# Side-chain replacements in a nanobody directed at PqqD

The surface covered by this nanobody combines an exposed strand edge, a largely hydrophobic pocket between helices, and a rim of acidic side chains with an arginine at one end. It belongs to the pyrroloquinoline quinone biosynthesis peptide chaperone PqqD from Candidatus Melainabacteria bacterium. All structures and binding effects described here were predicted by computation, and none is an experimental finding.

Target sequence: MADGLENIVKESVLQMAHGVRLKDDEERQCKLLLMPECIVKLNHSASEVLELVDGNRTIEMIYSELAVRYEDDTLHRDLAEFLMDALSRGWIELKQ

Starting nanobody (VHH, 123 residues): QVQLVESGGGLVQAGGSLRLSCAASGRTFGIIVMAWFRQAPGKEREFVAAVSRGGSTSYADSVKGRFTISRDNAKNTVFLQMNSLKPEDTAVYYCAAEVEERYGPFGYIDLYWGQGTQVTVSS

Predicted starting complex, target first:
């Protein structure tokens, strides 16, 4: 079940798409993902992932960072699904 | 996808009452919160009231005791009963919904807005 597209995305550096920002919502103690036409409210872990999408990290680097932080390697599939969802929704993009 | 349609706005004298309705359609089973916001000319949109799926409510200090939010789960409709209206309540009132779109460890909620309904309170 190896997917060639997933392997290509895994080696690519990720960055936030143009016009997409994270902002603290002080009233709700959470982060909002702001886009020109919509707002998304992220849970803590989702916001941590997107904070690592800085134009300098590949998916592998993000996986490695989170695996160390949580001491839990069972989240790799959930992370991959989230990042692919974020790509499909245009929140993030492949650099280059 | 959720669509929100507001109704019930209009012109009313100070001290009067209005009842706003907001009907949700589409993928409504994911709605966890419905809320009202308002925006007066030249001001930022501000929170008015919210009701959760479980029935918990919250209100801005400026409307507590005068406004009541309620919902009809069977019709996916939320209401805002506005009593003792004041000129400073004049605004476009927007319905909003929080829809849980992704479950699990990396979760997120989409925020949907209606087009708004004008409420004008005359002296």
């Amino acid at each position: 079940m190896a997917d060639g597209l997933e392997n290509i995305v895994k080696e690519s550096v990720l960055q936030m798409a143009h016009g997409v920002r994270l902002k603290d919502d002080e009233e709700r103690q959470c982060k909002l993902l702001l886009m020109p036409e919509c707002i998304v409210k992220l849970n803590h872990s989702a916001s941590e992932v997107l904070e690592l999408v800085d134009g300098n990290r590949t998916i592998e680097m993000i996986y490695s960072e989170l695996a160390v932080r949580y001491e839990d390697d069972t989240l790799h599939r959930d992370l991959a699904e989230f990042l692919m969802d974020a790509l499909s929704r245009g929140w993030i993009e492949l650099k280059q | 996808q959720v669509q929100l349609v507001e109704s019930g706005g209009g012109l009313v004298q100070a001290g009067g009452s209005l009842r706003l309705s907001c009907a949700a359609s589409g993928r409504t089973f994911g709605i966890i919160v419905m809320a009202w916001f308002r925006q007066a000319p030249g001001k930022e949109r501000e929170f008015v009231a919210a009701v959760s799926r479980g029935g918990s409510t919250s209100y801005a200090d400026s409307v507590k005791g005068r406004f009541t939010i309620s919902r009809d789960n069977a019709k996916n409709t939320v209401f805002l009963q506005m009593n003792s209206l004041k000129p400073e309540d004049t605004a476009v009132y927007y319905c909003a919904a929080e829809v849980e779109e992704r479950y699990g460890p990396f979760g997120y909620i989409d925020l949907y807005w209606g087009q708004g309904t004008q409420v004008t309170v005359s002296s």

Residues are numbered sequentially along each chain, not by an antibody scheme. The starting nanobody engaged the target through CDR3, where the backbones of Gly107, Ile109 and Leu111 paired with those of target Asn43, Lys41 and Ile39, respectively. Binder Phe106 lay between the helices, and Tyr108 reached from the strand to the helix carrying target Phe82. Each variant was built on, and compared with, the best design so far, called the current lead.

## 1. G104V/F106M/L111I

The CDR3 variant G104V/F106M/L111I ranked far lower than the starting design, which remained the current lead. No reliable binding mode emerged. Binder Phe106 had nestled among target Ser45, Ala46, Val49, Leu75, Asp78, Leu79 and Phe82, while Leu111 had rested on target Ile39 and Gly104 had only grazed target Asn43. A flexible methionine may fill the pocket less well than an aromatic ring, although either of the other replacements could have contributed.

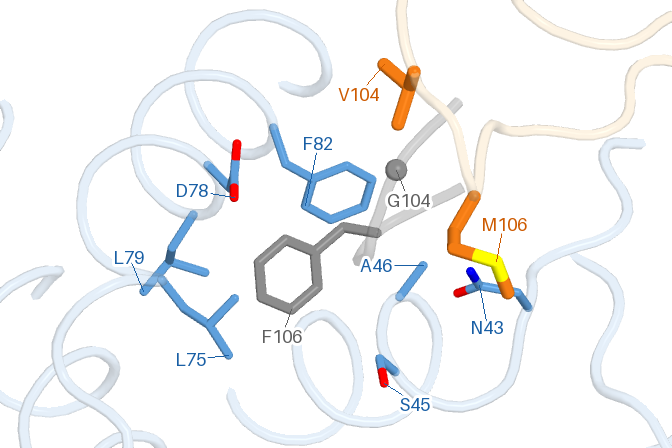
F106M and G104V overlaid on the earlier pose near target Asn43, Leu75 and Phe82, with old side chains gray, new ones orange and target residues blue. Here and below, any dashes link polar atoms that lie close in one sampled model; a bond that most other predictions lack is treated as absent in the text.

## 2. E98N/Y103F/G107D

Introducing E98N/Y103F/G107D into CDR3 left the ranking about the same, and the variant was not kept. Binder Asn98 lost the glutamate's salt bridge to target Lys41, and binder Leu111 left target Ile39. In exchange, Phe103 settled on target Glu81, Phe82 and Asp85, Asp107 packed against target Asn43 with its backbone bonds intact, and binder Tyr112 hydrogen-bonded to target Arg89. The gains and losses may have cancelled.

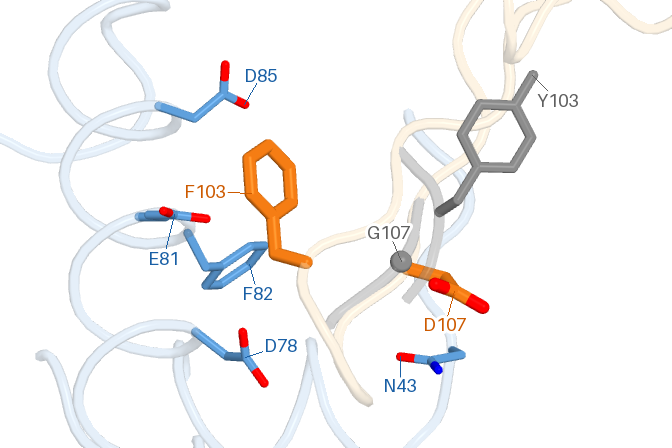
G107D and Y103F beside target Asn43, Glu81, Phe82 and Asp85.

## 3. P105R

P105R was predicted to boost binding, and this variant became the current lead. The CDR3 proline had lain against target Leu75 and Asp78. Arginine kept the backbone hydrogen bond to target Asn43, packed against Ser45 and Tyr70, hydrogen-bonded to Ser45 and formed a salt bridge with Asp72.

The loop also adjusted elsewhere. Binder Tyr103 met target Glu81 and Phe82, and Phe106 reached target Leu66, while binder Glu98 and Leu111 lost their contacts. The benefit could reflect the new polar side chain, release of proline's backbone constraint, or both.

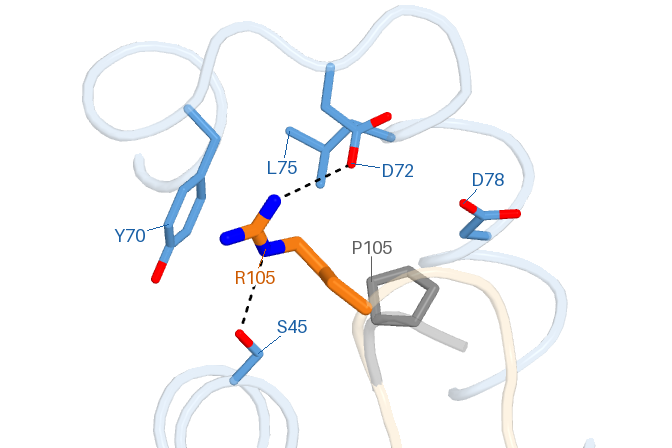
P105R among target Ser45, Tyr70, Asp72, Leu75 and Asp78.

## 4. Y108G

Y108G ranked worse than the current lead and was dropped. The tyrosine had packed against target Val40, Leu42, Phe82, Arg89 and Trp91 and hydrogen-bonded to Asp85 and Arg89, whereas glycine merely brushed the strand. Removing the ring probably left this partly hydrophobic patch uncovered. A new salt bridge between binder Arg27 and target Asp85 did not make up the difference.

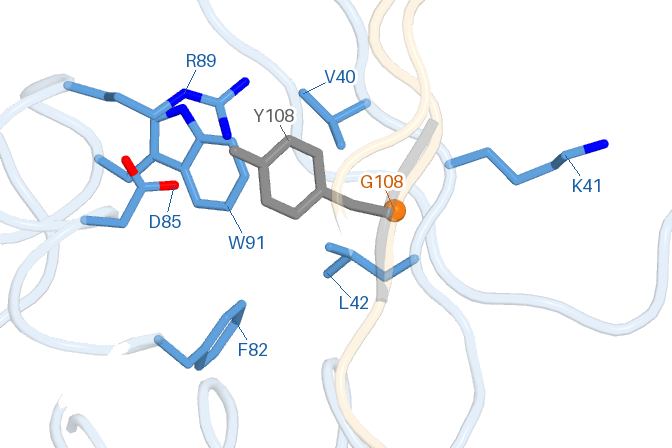
Y108G with target Val40, Leu42, Phe82, Asp85, Arg89 and Trp91.

## 5. R102Y

With R102Y, the ranking was essentially unchanged, and the current lead kept its arginine. Either side chain at this CDR3 position made only glancing contact with target Asn43, which may explain why exchanging a charge for a ring mattered so little. Binder Tyr112 gained a hydrogen bond to target Arg89 without evident benefit.

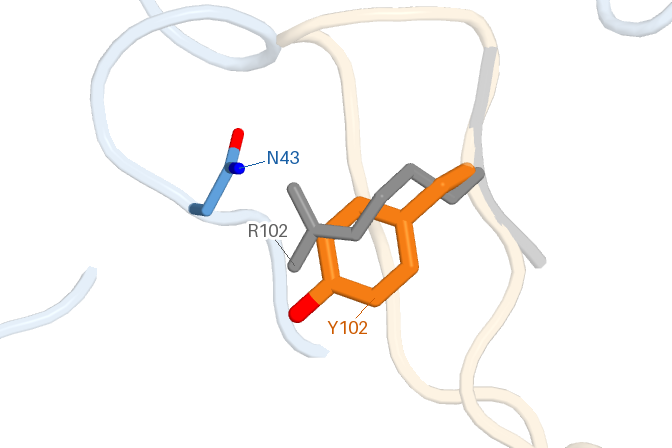
R102Y next to target Asn43.

## 6. R105T

R105T ranked about level with the current lead, so Arg105 stayed. Threonine preserved the backbone bond to target Asn43 and both the packing and the hydrogen bond at Ser45, but did not reach Tyr70 or Asp72. The salt bridge therefore appeared dispensable. Arginine's earlier advantage more plausibly came from features it shared with threonine, namely contact with target Ser45 and a backbone free of the proline ring.

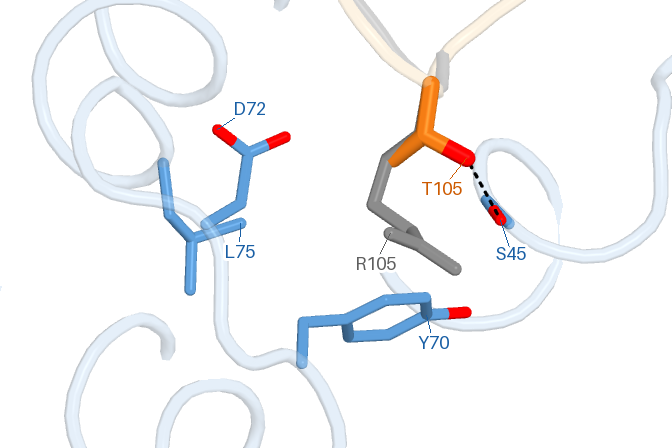
R105T near target Ser45, Tyr70, Asp72 and Leu75.

## 7. Y103V/G104R/D110V

No clear change in predicted binding followed from Y103V/G104R/D110V, which was not carried forward. Binder Val103 still touched target Glu81, Phe82 and Asp85 but lacked the tyrosine's hydrogen bond to Asp85. Arg104 formed a salt bridge with target Glu81 while approaching the like charge of target Arg77. Val110 traded a salt bridge with target Arg89 for packing on target Val40, and binder Glu101 paired with that arginine instead. These exchanges seem to have roughly balanced.

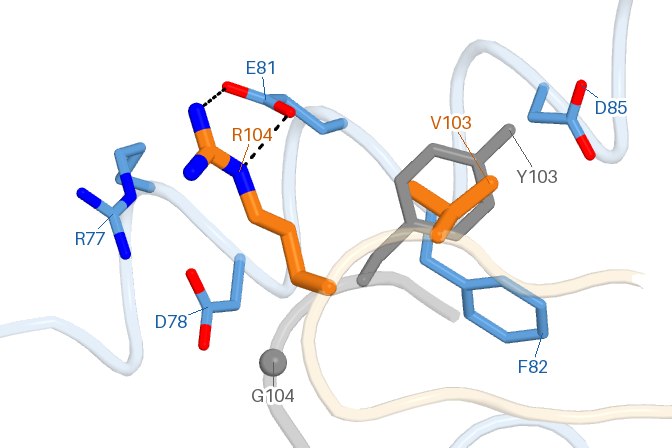
Y103V and G104R against target Arg77, Asp78, Glu81, Phe82 and Asp85.

## 8. G104K/F106G/G107Y

G104K/F106G/G107Y was predicted to diminish binding greatly and was discarded. The nanobody could not be placed on the target with confidence. It had lost the Phe106 ring from the pocket and gained bulky side chains at two glycines, including the one paired with target Asn43. An empty pocket and a crowded loop were both plausible causes, and this variant could not separate them.

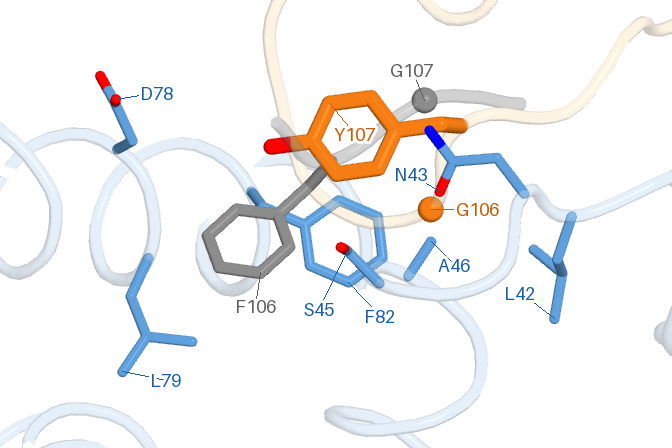
F106G and G107Y superimposed on the earlier pose, with target Leu42, Asn43, Ala46, Leu79 and Phe82.

## 9. V33T/Y103F/G107S

The variant V33T/Y103F/G107S ranked on a par with the current lead and did not replace it. Binder position 33, in CDR1, had no persistent target contact before or after. Phe103 retained the packing on target Glu81, Phe82 and Asp85 without the hydroxyl's bond to Asp85. Ser107 kept the backbone pairing with target Asn43 and added a further hydrogen bond to it, suggesting that a small polar side chain could fit there.

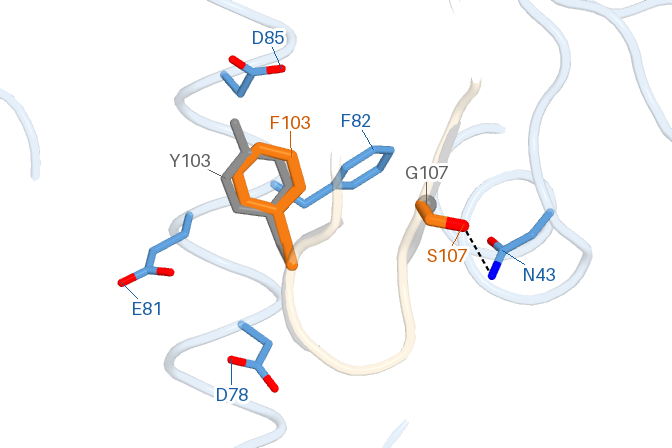
Y103F and G107S alongside target Asn43, Glu81, Phe82 and Asp85.

## 10. F106A

The single replacement F106A ranked far worse, and the phenylalanine was retained. No dependable complex was predicted. Alanine's methyl group presumably could not fill the space lined by target Ala46, Val49, Leu66, Leu75, Leu79 and Phe82. Because nothing else was changed, this variant isolated the importance of the ring, whose loss may also have been enough to account for variants 1 and 8.

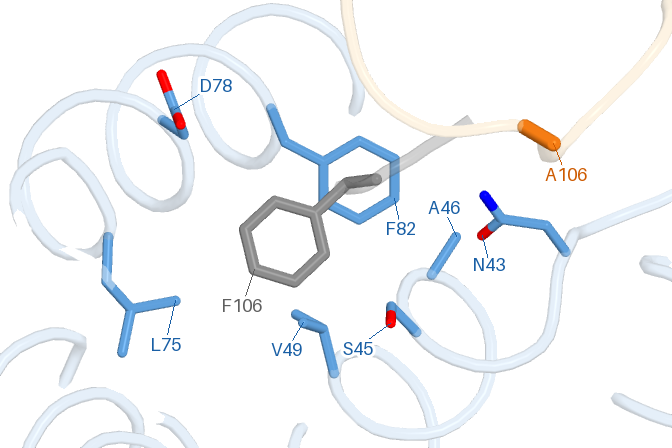
F106A laid onto the earlier pose among target Ser45, Ala46, Val49, Leu75 and Phe82.

## 11. I109E

I109E ranked lower and was set aside. Glutamate maintained the backbone bond to target Lys41 and packed against it, but formed no salt bridge despite the opposite charges. Elsewhere, binder Tyr103 lost its packing on target Glu81 and Phe82 and its hydrogen bond to Asp85, while binder Arg102 moved onto Phe82. The β-branched isoleucine, which favors extended backbones, may have helped to hold the loop in shape, although its own contacts did not explain the result.

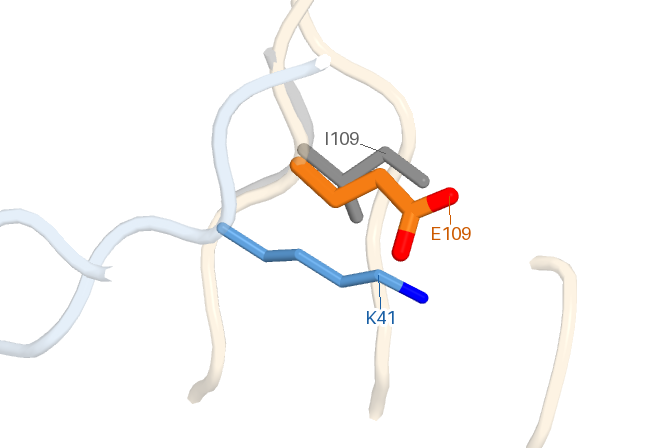
I109E beside target Lys41.

## 12. E98N/Y103F/G107D

Applied this time to the lead carrying Arg105, E98N/Y103F/G107D ranked far lower and was not adopted. It yielded no convincing bound structure, so contacts offered no explanation. The same replacements had been neutral in variant 2, whose sequence differed only in having Pro105. One possibility is that the loop accommodated Asp107 less readily without the proline, but no individual replacement could be blamed.

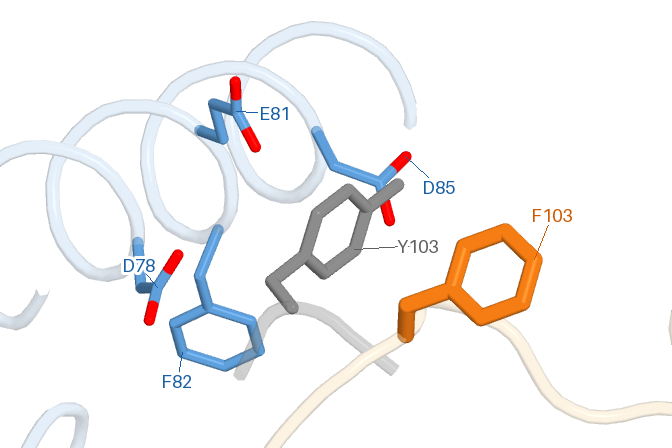
Y103F overlaid on the earlier pose near target Asp78, Glu81, Phe82 and Asp85.

## 13. Y108H

Predicted binding held roughly steady with Y108H, and the current lead kept Tyr108. Histidine covered the same target residues, Val40, Leu42, Phe82, Arg89 and Trp91, and still hydrogen-bonded to Asp85, though no longer to Arg89. Binder Ile109 and Asp110 added packing along the target strand. Taken with the glycine variant, this suggested that the site suited a ring with a hydrogen-bond donor, without requiring tyrosine itself.

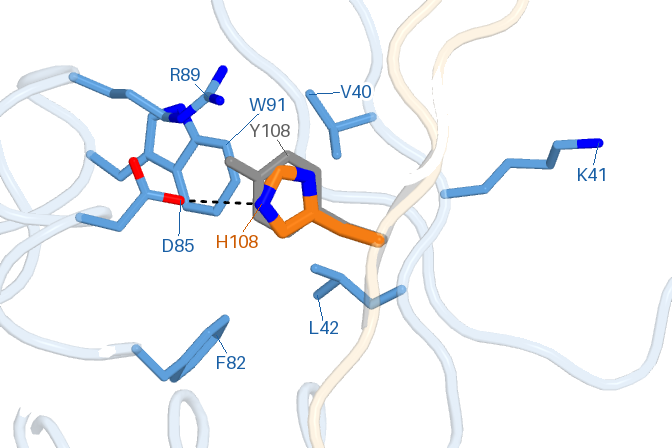
Y108H surrounded by target Val40, Leu42, Phe82, Asp85, Arg89 and Trp91.

## 14. Y103F/D110I/Y112E

Y103F/D110I/Y112E ranked higher and became the current lead, with Arg105 retained. Binder Ile110 gave up the aspartate's salt bridge with target Arg89 and instead packed against that residue and target Val40. Glu112 supplied a salt bridge to the same arginine, which Tyr112 had scarcely touched. Phe103 stayed on target Glu81, Phe82 and Asp85, and the binder's framework residue Gln1 gained a hydrogen bond to target Ser88 and packing on Arg89.

Moving the negative charge along the loop probably allowed extra nonpolar contact while preserving the charge pairing. None of these replacements was tested alone, however, so the credit belonged to the set.

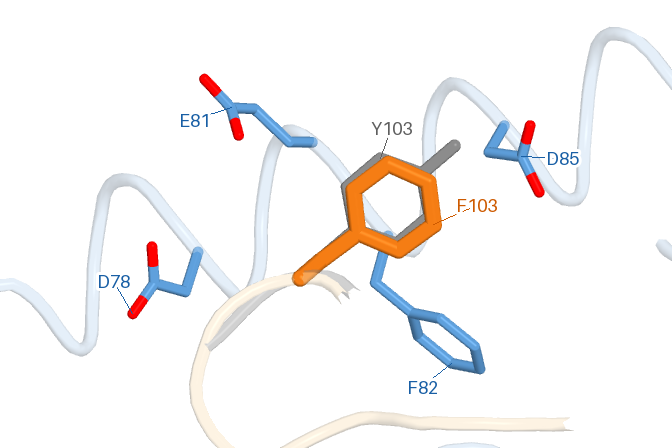
Y103F facing target Asp78, Glu81, Phe82 and Asp85.

## 15. R105Y/Y108F/E112D

R105Y/Y108F/E112D was predicted to diminish binding, leaving the current lead in place. Binder Tyr105 lay against target Tyr70 and Asp72 but lost the salt bridge and the contact with Ser45. Phe108 preserved the ring's packing without the hydrogen bonds to target Asp85 and Arg89. The shorter Asp112 hardly reached target Arg89, and binder Ile110 lost contact with it too. The decline may have reflected these losses together.

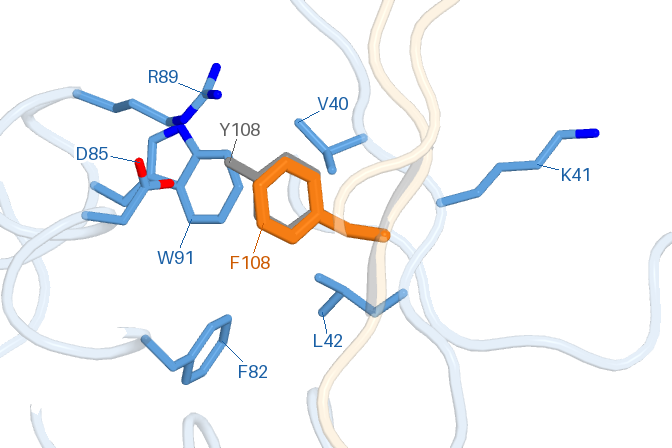
Y108F among target Val40, Leu42, Phe82, Asp85, Arg89 and Trp91.

## 16. G104N/G107P/I110W

G104N/G107P/I110W ranked far worse than the current lead and was not kept. Its position on the target could not be reliably modelled. Proline lacks a backbone amide hydrogen and restricts the chain, so it may have disrupted the pairing of binder residue 107 with target Asn43. Tryptophan may also have been too large for the place of Ile110 against target Val40 and Arg89, and an effect of losing binder Gly104 could not be excluded.

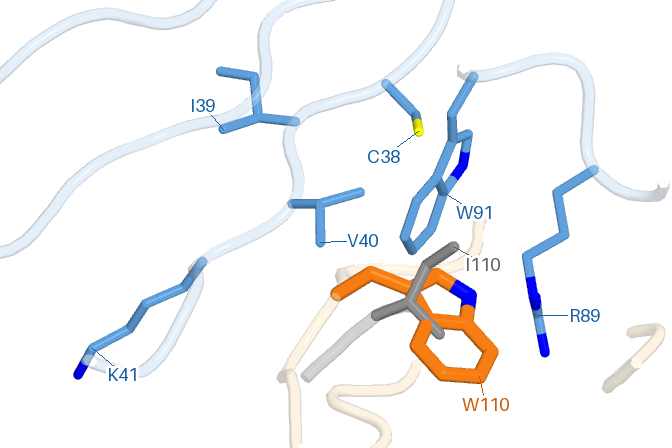
I110W superimposed on the earlier pose beside target Ile39, Val40, Lys41, Arg89 and Trp91.

## The final design and what the target favors

Variant 14 was the best design overall, carrying P105R from variant 3 together with Y103F/D110I/Y112E. It ranked far higher than the starting nanobody, and its interface was predicted with moderate confidence.

Final sequence: QVQLVESGGGLVQAGGSLRLSCAASGRTFGIIVMAWFRQAPGKEREFVAAVSRGGSTSYADSVKGRFTISRDNAKNTVFLQMNSLKPEDTAVYYCAAEVEERFGRFGYIILEWGQGTQVTVSS

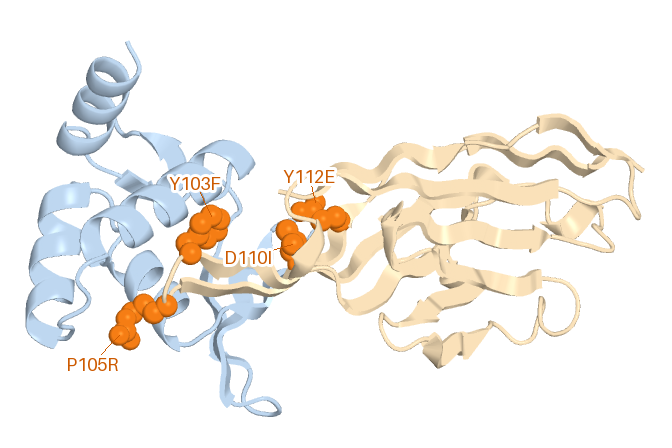
The whole final complex, with the target pale blue, the binder pale orange and side chains that differ from the start as orange spheres.

The predictions favored a CDR3 that paired its backbone with target Asn43 and Lys41, through Gly107 and Ile109, and presented two rings. Binder Phe106 filled the hydrophobic pocket between the helices. Position 108 called for a ring able to cover target Val40, Leu42 and Trp91 while hydrogen-bonding to Asp85, as tyrosine and histidine both did.

Around this core, the predictions preferred arginine or threonine to proline at binder position 105, next to target Ser45. They also favored a combination that placed isoleucine at 110 against target Val40 and glutamate at 112 within reach of target Arg89, which binder Glu101 engaged as well. Binder position 102 accepted arginine or tyrosine, and position 103 could cover target Phe82 with tyrosine, phenylalanine or valine.

The clearest changes to avoid were removing the ring at binder position 106 or 108 and placing glutamate at 109. Glycine was the safest choice at 107: among combined replacements, serine was tolerated, aspartate only in the presence of Pro105, and tyrosine and proline appeared only in variants predicted to bind far more weakly.